# Designing an antibody Fv against a DUF1508 domain-containing protein

The site on this target, a DUF1508 domain-containing protein from Burkholderiaceae, posed a problem of mixed chemistry. Its strands and loops presented several arginines and histidines, while a helix offered a glutamate and a methionine. A binder had to accommodate positive charge, satisfy polar groups and cover nonpolar surface all at once.

Target sequence: MDAMQQARREAASAANAEDASVWRWFAYLLEDRRIRWRWQFNSWLVHVDRTHVATESTFDRAIREAKAATEMQDLGVVSNIRLKKPG

Starting antibody Fv: VH: EVQLVQSGAEVKKPGSSVKVSCKASGYDITKYNMHWVRQAPGQGLEWIGEIIPLKDTTNYNQKFKDRATLTVDKSTSTAYMELSSLRSEDTAVYYCARFGLFPGTGDGDDIWGQGTLVTVSS VL: DIQMTQSPSSVSASVGDRVTITCKASQGIDNYLAWYQQKPGKSPKLLIYAAGNLQSGVPSRFSDSGSGTDFTLTISSLQPEDFATYFCQQDDGFPYTFGGGTKVEIK

In silico complex, binder last:
């Protein structure tokens, strides 16, 4: 495998891991009914709980931005969703 | 103690601008969205818009899009709402607010400023 | 815009009465509705968000019901301190919008 093929495989693996992280995060919030979205003004509006966290032109970008925004807020609950106990 | 403290009442002439400040204390202003809401005398409440300080992203009620500007100065922990081309119907109490994040938690409570009366004399 | 229609515009009731305030959205908003109390000269105070999430310090005599378009706020036994104007507010879509308010007066 030449160096260019190695770099492509490593980039693909990193992209897959990022995708898995994003959609696992989404699935955890969805199970708890903590994430919602609405199509408005040719954009996807995404809320986590009461907080508007993203507005983007595609759903994929909106969910990725929502995860990034939620992690940057002082809400340790989102990055460790499996450790947050129901009630 | 978490507080939002707004600037004092203002009297303005039609066609001018007003800039209301909202100083946050007791929390990191970059961690929460800030909303602006107004209430004309004897009337209901009207949402002006929100700012997401960490992303420097704003979302306006279309009614105000061309006249309102929301900003945050992170170094002073102060949010600002500027409204231009003032008219008599802009006379209202203007509130800043941090809406609660999680229902039923300590962070689930709203924090509202005390309000700033802006009077536009005709 | 999602219009929020509140009724009645005012109600006069006695201490101990059950008071019900209704709010109707012009389109479905799931349960993304807040109830606010506002006393004269004061900023609004959040009472309830999203079906039964009472805010800290809100008495249990306050409750809500509904989803979709039709919502109610109920005060099960009115107290003198409940004299205020009550607003519903939706946060399902932009712009966020408020109902016109219901003034509750104690007889």
């Amino acid at each position: 495998m030449d160096a260019m093929q190695q770099a492509r495989r490593e980039a693909a693996s990193a992209a897959n891991a990022e995708d898995a992280s994003v959609w696992r995060w989404f699935a955890y919030l969805l199970e708890d009914r903590r994430i919602r979205w609405r199509w408005q003004f040719n954009s996807w509006l995404v809320h986590v709980d009461r907080t508007h966290v993203a507005t983007e032109s595609t759903f994929d970008r909106a969910i990725r931005e929502a995860k990034a925004a939620t992690e940057m807020q002082d809400l340790g609950v989102v990055s460790n969703i499996r450790l947050k106990k129901p009630g | 103690e978490v507080q939002l403290v707004q600037s004092g009442a203002e009297v303005k002439k039609p066609g001018s601008s007003v800039k209301v400040s909202c100083k946050a204390s007791g929390y990191d202003i970059t961690k929460y969205n800030m909303h602006w809401v107004r209430q004309a005398p004897g009337q209901g409440l009207e949402w002006i818009g929100e700012i997401i300080p960490l992303k420097d992203t704003t979302n306006y009620n279309q009614k105000f899009k061309d006249r309102a500007t929301l900003t945050v100065d992170k170094s002073t922990s102060t949010a600002y709402m500027e409204l231009s081309s003032l008219r008599s119907e802009d006379t209202a109490v203007y509130y800043c607010a941090r809406f609660g994040l999680f229902p039923g938690t300590g962070d689930g409570d709203d924090i509202w400023g005390q309000g700033t009366l802006v009077t536009v004399s005709s | 815009d999602i219009q929020m229609t509140q009724s009645p515009s005012s109600v006069s009731a006695s201490v101990g009465d059950r008071v019900t305030i209704t709010c109707k959205a012009s389109q479905g908003i799931d349960n993304y509705l807040a109830w606010y109390q506002q006393k004269p000269g004061k900023s609004p105070k959040l009472l309830i968000y999203a079906a039964g999430n009472l805010q800290s310090g809100v008495p249990s005599r306050f409750s809500d019901s509904g989803s979709g378009t039709d919502f109610t706020l109920t005060i099960s036994s009115l107290q003198p301190e409940d004299f205020a104007t009550y607003f519903c507010q939706q946060d399902d879509g932009f712009p966020y919008t408020f109902g016109g308010g219901t003034k509750v007066e104690i007889k």

Residues are numbered sequentially along each chain, not by an antibody scheme. All structures and binding changes described here were predicted by computation, and none was observed experimentally.

In the starting model, heavy Asp110, light Asp91 and light Asp92 formed salt bridges with target Arg50, Arg36 and Arg38, respectively. This design was the current lead until a candidate displaced it.

Candidate 1. Changing heavy Lys31 to Gln and heavy Glu50 to Ser was predicted to weaken binding. Heavy Lys31, in CDR-H1, had hydrogen-bonded to the backbone of target Met72 and rested against target Gln73 and Asp74. Heavy Glu50, in CDR-H2, had touched and hydrogen-bonded to target His52. Serine may have been too short to reach that histidine, but the candidate could not be placed reliably, and either edit could have been responsible.

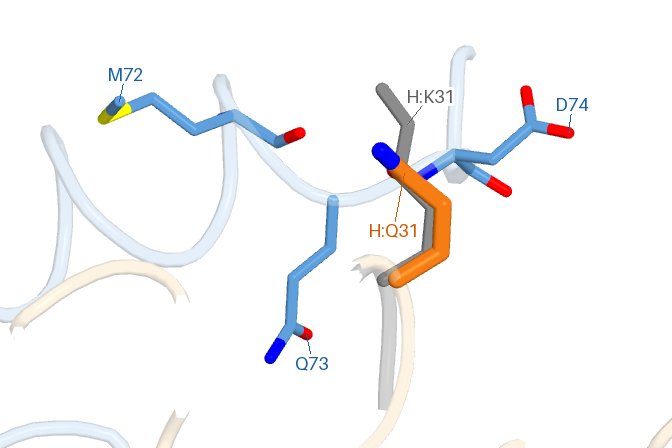
Heavy Lys31 (gray) to Gln (orange), overlaid on the current lead's pose, with target Met72, Gln73 and Asp74 in blue. The close-ups each come from a single predicted structure, whose polar contacts are dashed; only those that persist from model to model count as bonds in the text.

Candidate 2. With heavy Asp110 to Asn and light Phe94 to Tyr, computed binding went down. Asparagine removed the CDR-H3 charge that had paired with target Arg50. Tyrosine added a hydroxyl to a CDR-L3 ring that had lain against target Leu45 and His52. Both were plausible costs, though no dependable structure emerged to show the new contacts.

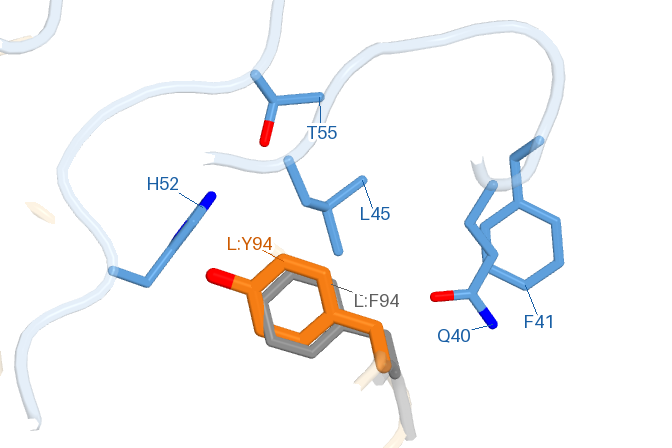
Light Phe94 to Tyr, overlaid on the current lead's pose, near target Gln40, Leu45 and His52.

Candidate 3. Heavy Asp110 to Phe, made alone, was expected to give a weaker binder. An aromatic ring can stack against arginine, but it cannot form the salt bridge that aspartate had made with target Arg50. The new geometry was uncertain, so the importance of that charge remained an inference.

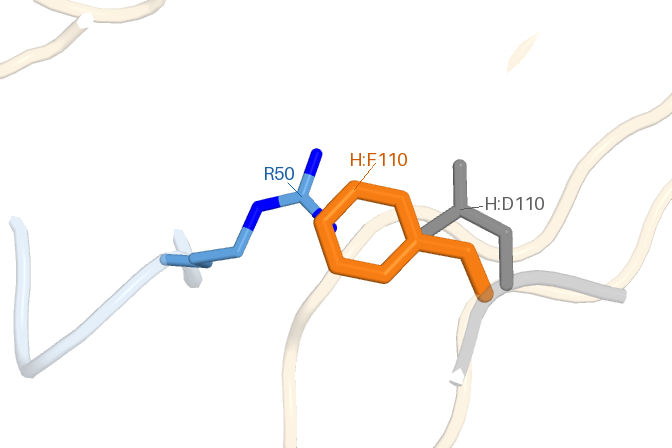
Heavy Asp110 to Phe beside target Arg50, superimposed on the current lead's pose.

Candidate 4. Predicted binding was weaker after heavy Glu50 to Leu and heavy Phe99 to Lys. Leucine could not keep the side-chain hydrogen bond to target His52. In CDR-H3, heavy Phe99 had leaned on target Arg50, where a lysine might have been repelled. The model settled on no clear arrangement, and the two effects could not be separated.

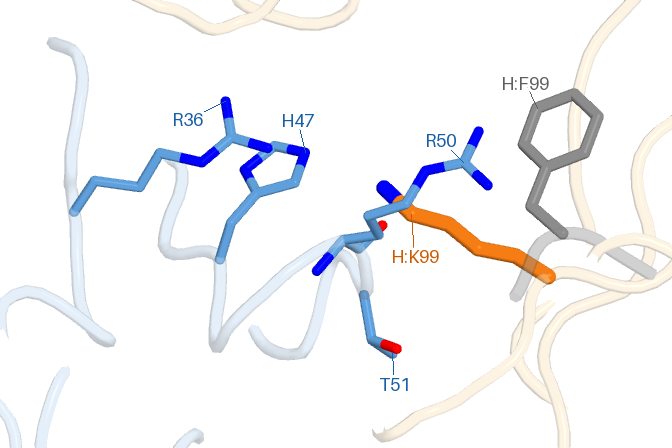
Heavy Phe99 to Lys, overlaid on the current lead's pose, among target Arg36, His47, Arg50 and Thr51.

Candidate 5. The design carrying light Tyr96 to His was predicted to bind worse. This CDR-L3 tyrosine had hydrogen-bonded to target His47. Histidine can also form hydrogen bonds, but its shorter reach may have left the gap unbridged. Its actual placement was unresolved.

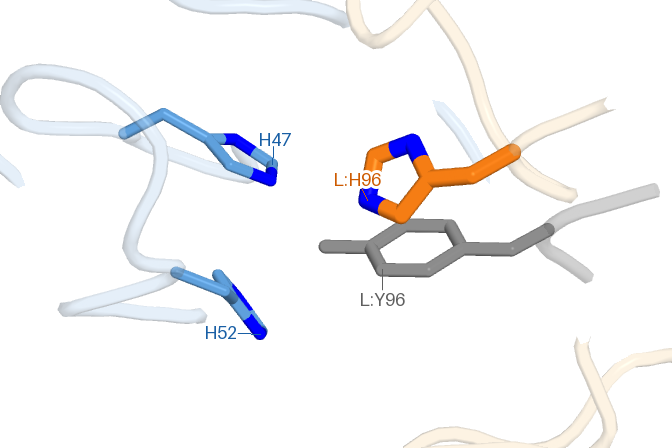
Light Tyr96 to His, with target His47 and His52.

Candidate 6. Combining heavy Phe99 to Val with light Asp92 to Phe lowered computed binding. Valine offered less surface to target Arg50 than the ring it replaced. Light Asp92, in CDR-L3, had held target Arg38 through a backbone hydrogen bond and a salt bridge, and phenylalanine could not supply the latter. The hold on either arginine may have suffered, but the modelled complex was too uncertain to tell.

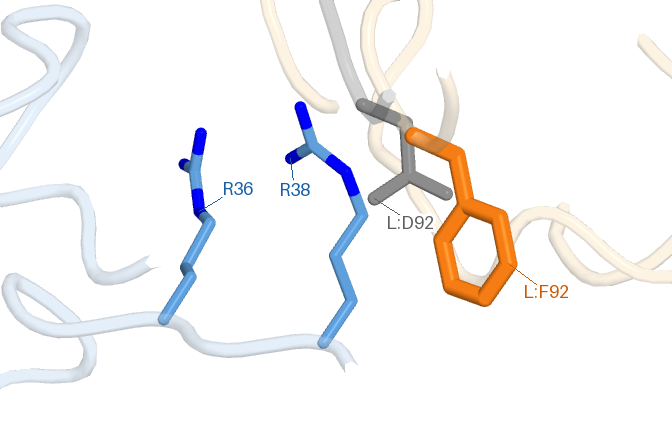
Light Asp92 to Phe, with target Arg36 and Arg38.

Candidate 7. Heavy Lys31 to Trp together with light Tyr32 to Gln was predicted to weaken binding. The first edit replaced a flexible, charged side chain near target Met72, Gln73 and Asp74 with a bulky ring system. The second removed a CDR-L1 ring that had lain against target Arg36, a pairing that can provide cation–pi attraction. Without a trustworthy pose, crowding and lost packing both remained possible explanations.

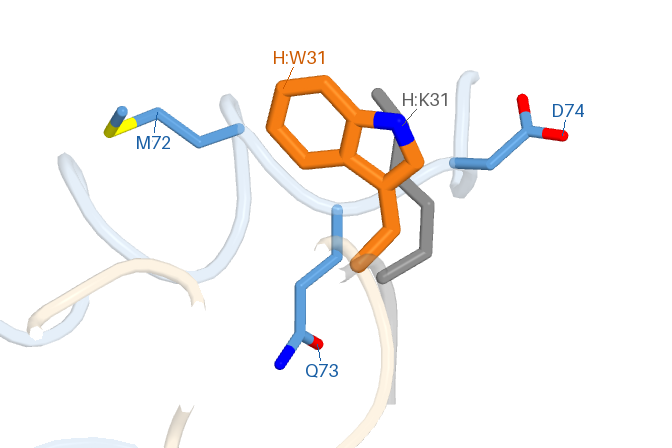
Heavy Lys31 to Trp, superimposed on the current lead's pose, beside target Met72, Gln73 and Asp74.

Candidate 8. Computed binding went down with light Phe94 to His alone. The phenylalanine had contacted target Leu45 and His52 while its backbone hydrogen-bonded to target Gln40. Histidine could not be positioned with confidence, but a smaller, more polar ring probably suited the nonpolar leucine less well. That reading was also compatible with the tyrosine in candidate 2.

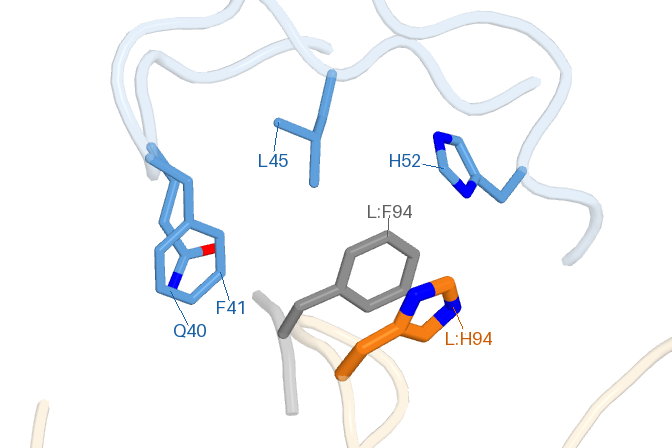
Light Phe94 to His, with target Gln40, Phe41, Leu45 and His52.

Candidate 9. Heavy Thr30 to Ile together with heavy Phe102 to Lys was predicted to strengthen binding greatly. Heavy position 30, in CDR-H1, had no lasting target contact before or after. In CDR-H3, heavy Phe102 had touched target Arg34, Asp49 and Val77, whereas lysine lay against only the arginine, bringing like charges close. Elsewhere, heavy Tyr32 gained a hydrogen bond to target Asp74 and heavy Pro103 met target Asp49, while heavy Asn59 lost its hydrogen bond to target His52. The edited residues' own contacts did not explain the gain, which may have come from loop adjustments. Neither edit could be credited alone, and both were carried forward in the current lead.

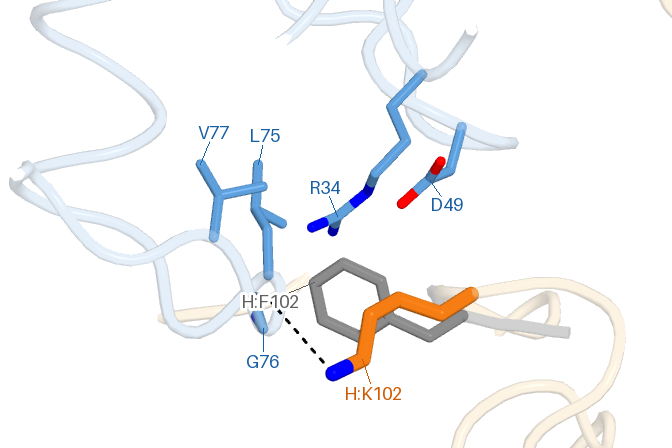
Heavy Phe102 to Lys, with target Arg34, Asp49 and Val77.

Candidate 10. Predicted binding was much weaker with heavy Gly100 to Pro and heavy Lys102 to Phe. The glycine had only grazed target Arg50, but proline restricts the backbone and might have distorted CDR-H3. Restoring phenylalanine in place of the lysine beside target Arg34 might also have undone the previous gain. No reliable pose was available to help decide.

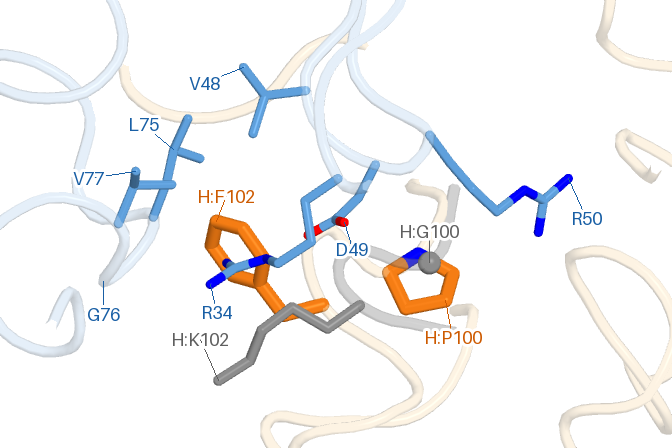
Heavy Gly100 to Pro and heavy Lys102 to Phe, with target Arg34, Asp49, Arg50 and Val77.

Candidate 11. Heavy Asn33 to Thr was expected to make a weaker binder. In the current lead, this CDR-H1 asparagine hydrogen-bonded to target Gln73 and to the backbone of target His52. Threonine merely brushed target Thr51 and Gln73. Heavy Tyr32 also lost its hydrogen bond and packing with target Asp74, and heavy Lys55 lost a hydrogen bond to the backbone of target Val53. The longer amide therefore seemed to link two parts of the site and steady nearby contacts.

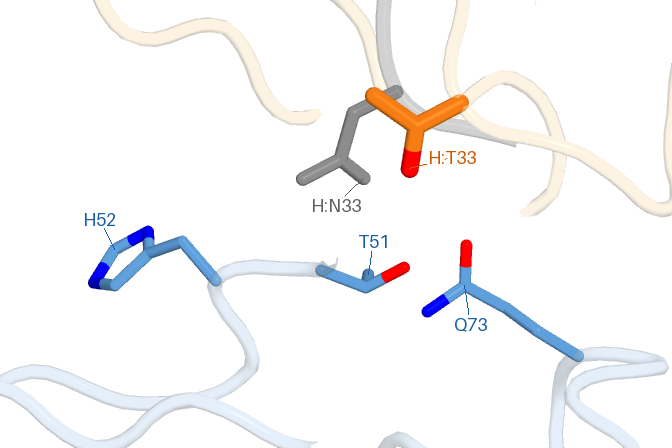
Heavy Asn33 to Thr, with target Thr51, His52 and Gln73.

Candidate 12. After heavy Lys102 to Glu and light Phe94 to Asn, computed binding fell sharply. On charge alone, glutamate should have suited target Arg34. However, asparagine removed the ring that covered target Leu45 and His52, at a position candidate 8 had already marked as sensitive. The complex was poorly defined, and this pairing could not reveal what glutamate would do by itself.

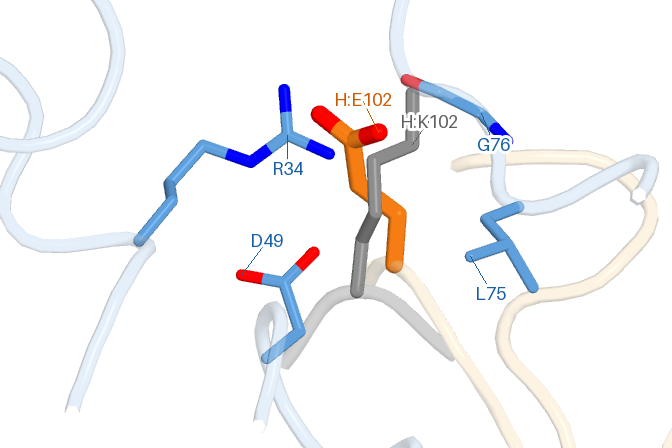
Heavy Lys102 to Glu, overlaid on the current lead's pose, near target Arg34, Asp49 and Leu75.

Candidate 13. With heavy Asp110 to Ile, the design was predicted to bind far worse. Isoleucine offered no charge to replace the salt bridge with target Arg50, and its own contacts could not be established. Together with the asparagine and phenylalanine tried earlier, it suggested that this arginine needed an acidic partner.

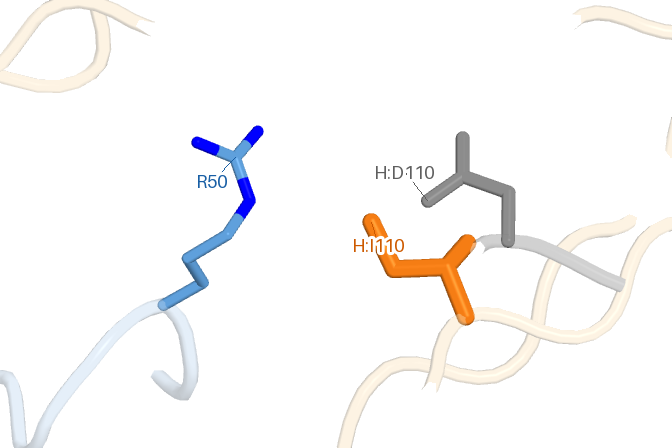
Heavy Asp110 to Ile beside target Arg50.

Candidate 14. With heavy Leu54 to Tyr, predicted binding became much stronger. The CDR-H2 leucine had rested on target Met72, at the end of the helix. Tyrosine kept that contact and extended to target Gln73, although a backbone hydrogen bond between heavy Leu101 and target Arg50 was lost. A broad ring with a polar tip plausibly suited the adjoining methionine and glutamine. The edit was kept in the current lead.

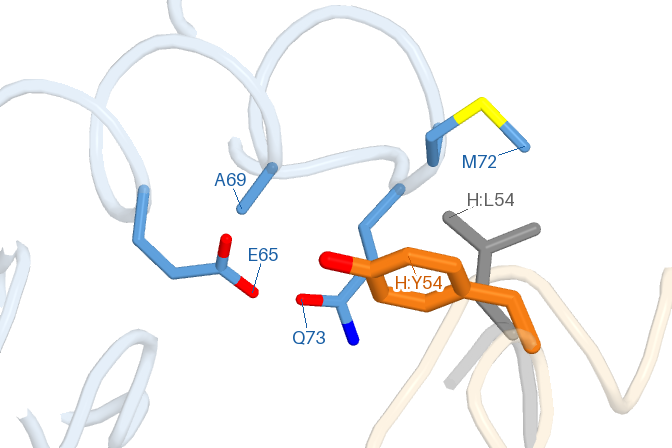
Heavy Leu54 to Tyr, with target Glu65, Ala69, Met72 and Gln73.

Candidate 15. Heavy Tyr54 to Val sent computed binding steeply down. Valine still touched target Met72 and Gln73, so simply reaching those residues did not explain tyrosine's advantage. Across valine, leucine and tyrosine, a reasonable inference was that the large aromatic face covered this patch more fully than either aliphatic side chain.

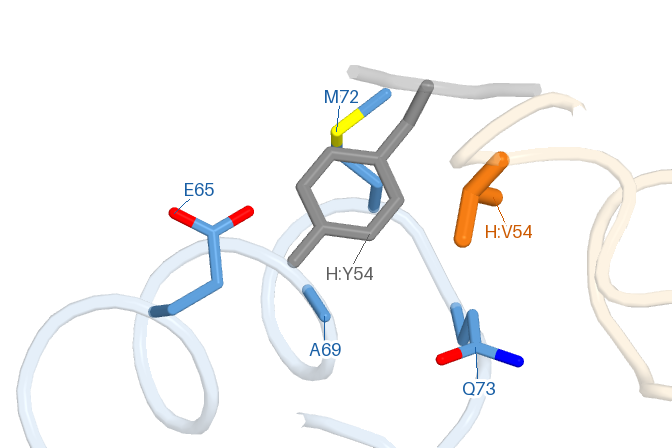
Heavy Tyr54 to Val, with target Glu65, Ala69, Met72 and Gln73.

The best design overall was candidate 14, which carried heavy Thr30 to Ile, heavy Leu54 to Tyr and heavy Phe102 to Lys. It was predicted to bind far better than the starting design, and its interface was modelled with confidence.

Final sequence: VH: EVQLVQSGAEVKKPGSSVKVSCKASGYDIIKYNMHWVRQAPGQGLEWIGEIIPYKDTTNYNQKFKDRATLTVDKSTSTAYMELSSLRSEDTAVYYCARFGLKPGTGDGDDIWGQGTLVTVSS VL: DIQMTQSPSSVSASVGDRVTITCKASQGIDNYLAWYQQKPGKSPKLLIYAAGNLQSGVPSRFSDSGSGTDFTLTISSLQPEDFATYFCQQDDGFPYTFGGGTKVEIK

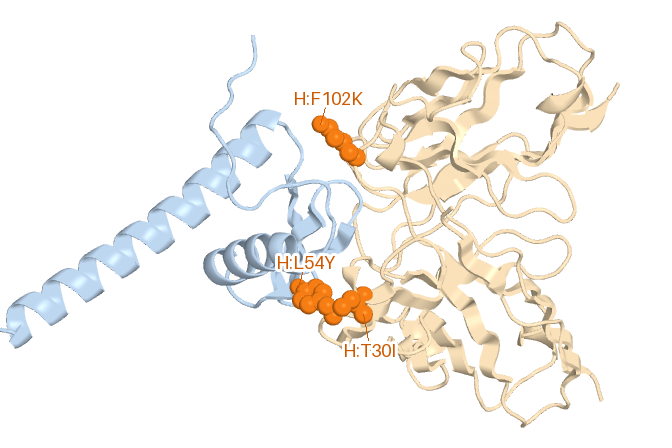
The whole final complex, with the target in pale blue, the binder in pale orange and the side chains that differ from the start as orange spheres.

Taken together, the predictions favored a binder that met the target's arginines with acids and aromatic rings. The clearest case was heavy Asp110 at target Arg50, supported by heavy Phe99, light Tyr36 and light Tyr49. Light Asp91, Tyr32 and Tyr49 surrounded target Arg36, and light Asp92 paired with target Arg38, though none of these was tested alone. Heavy Lys102 beside target Arg34 was an unexplained exception, favored only as a pair with heavy Ile30.

Elsewhere, the predictions favored a large aromatic residue at heavy 54 against target Met72 and Gln73, and a nonpolar ring at light 94 against target Leu45 and His52. They also favored hydrogen-bonding side chains with enough reach: heavy Asn33, light Tyr96 and, less certainly, heavy Glu50. The edits they most directly argued against were removing the acid at heavy 110, shortening heavy 33 or light 96, making light 94 more polar, and placing a small aliphatic residue at heavy 54.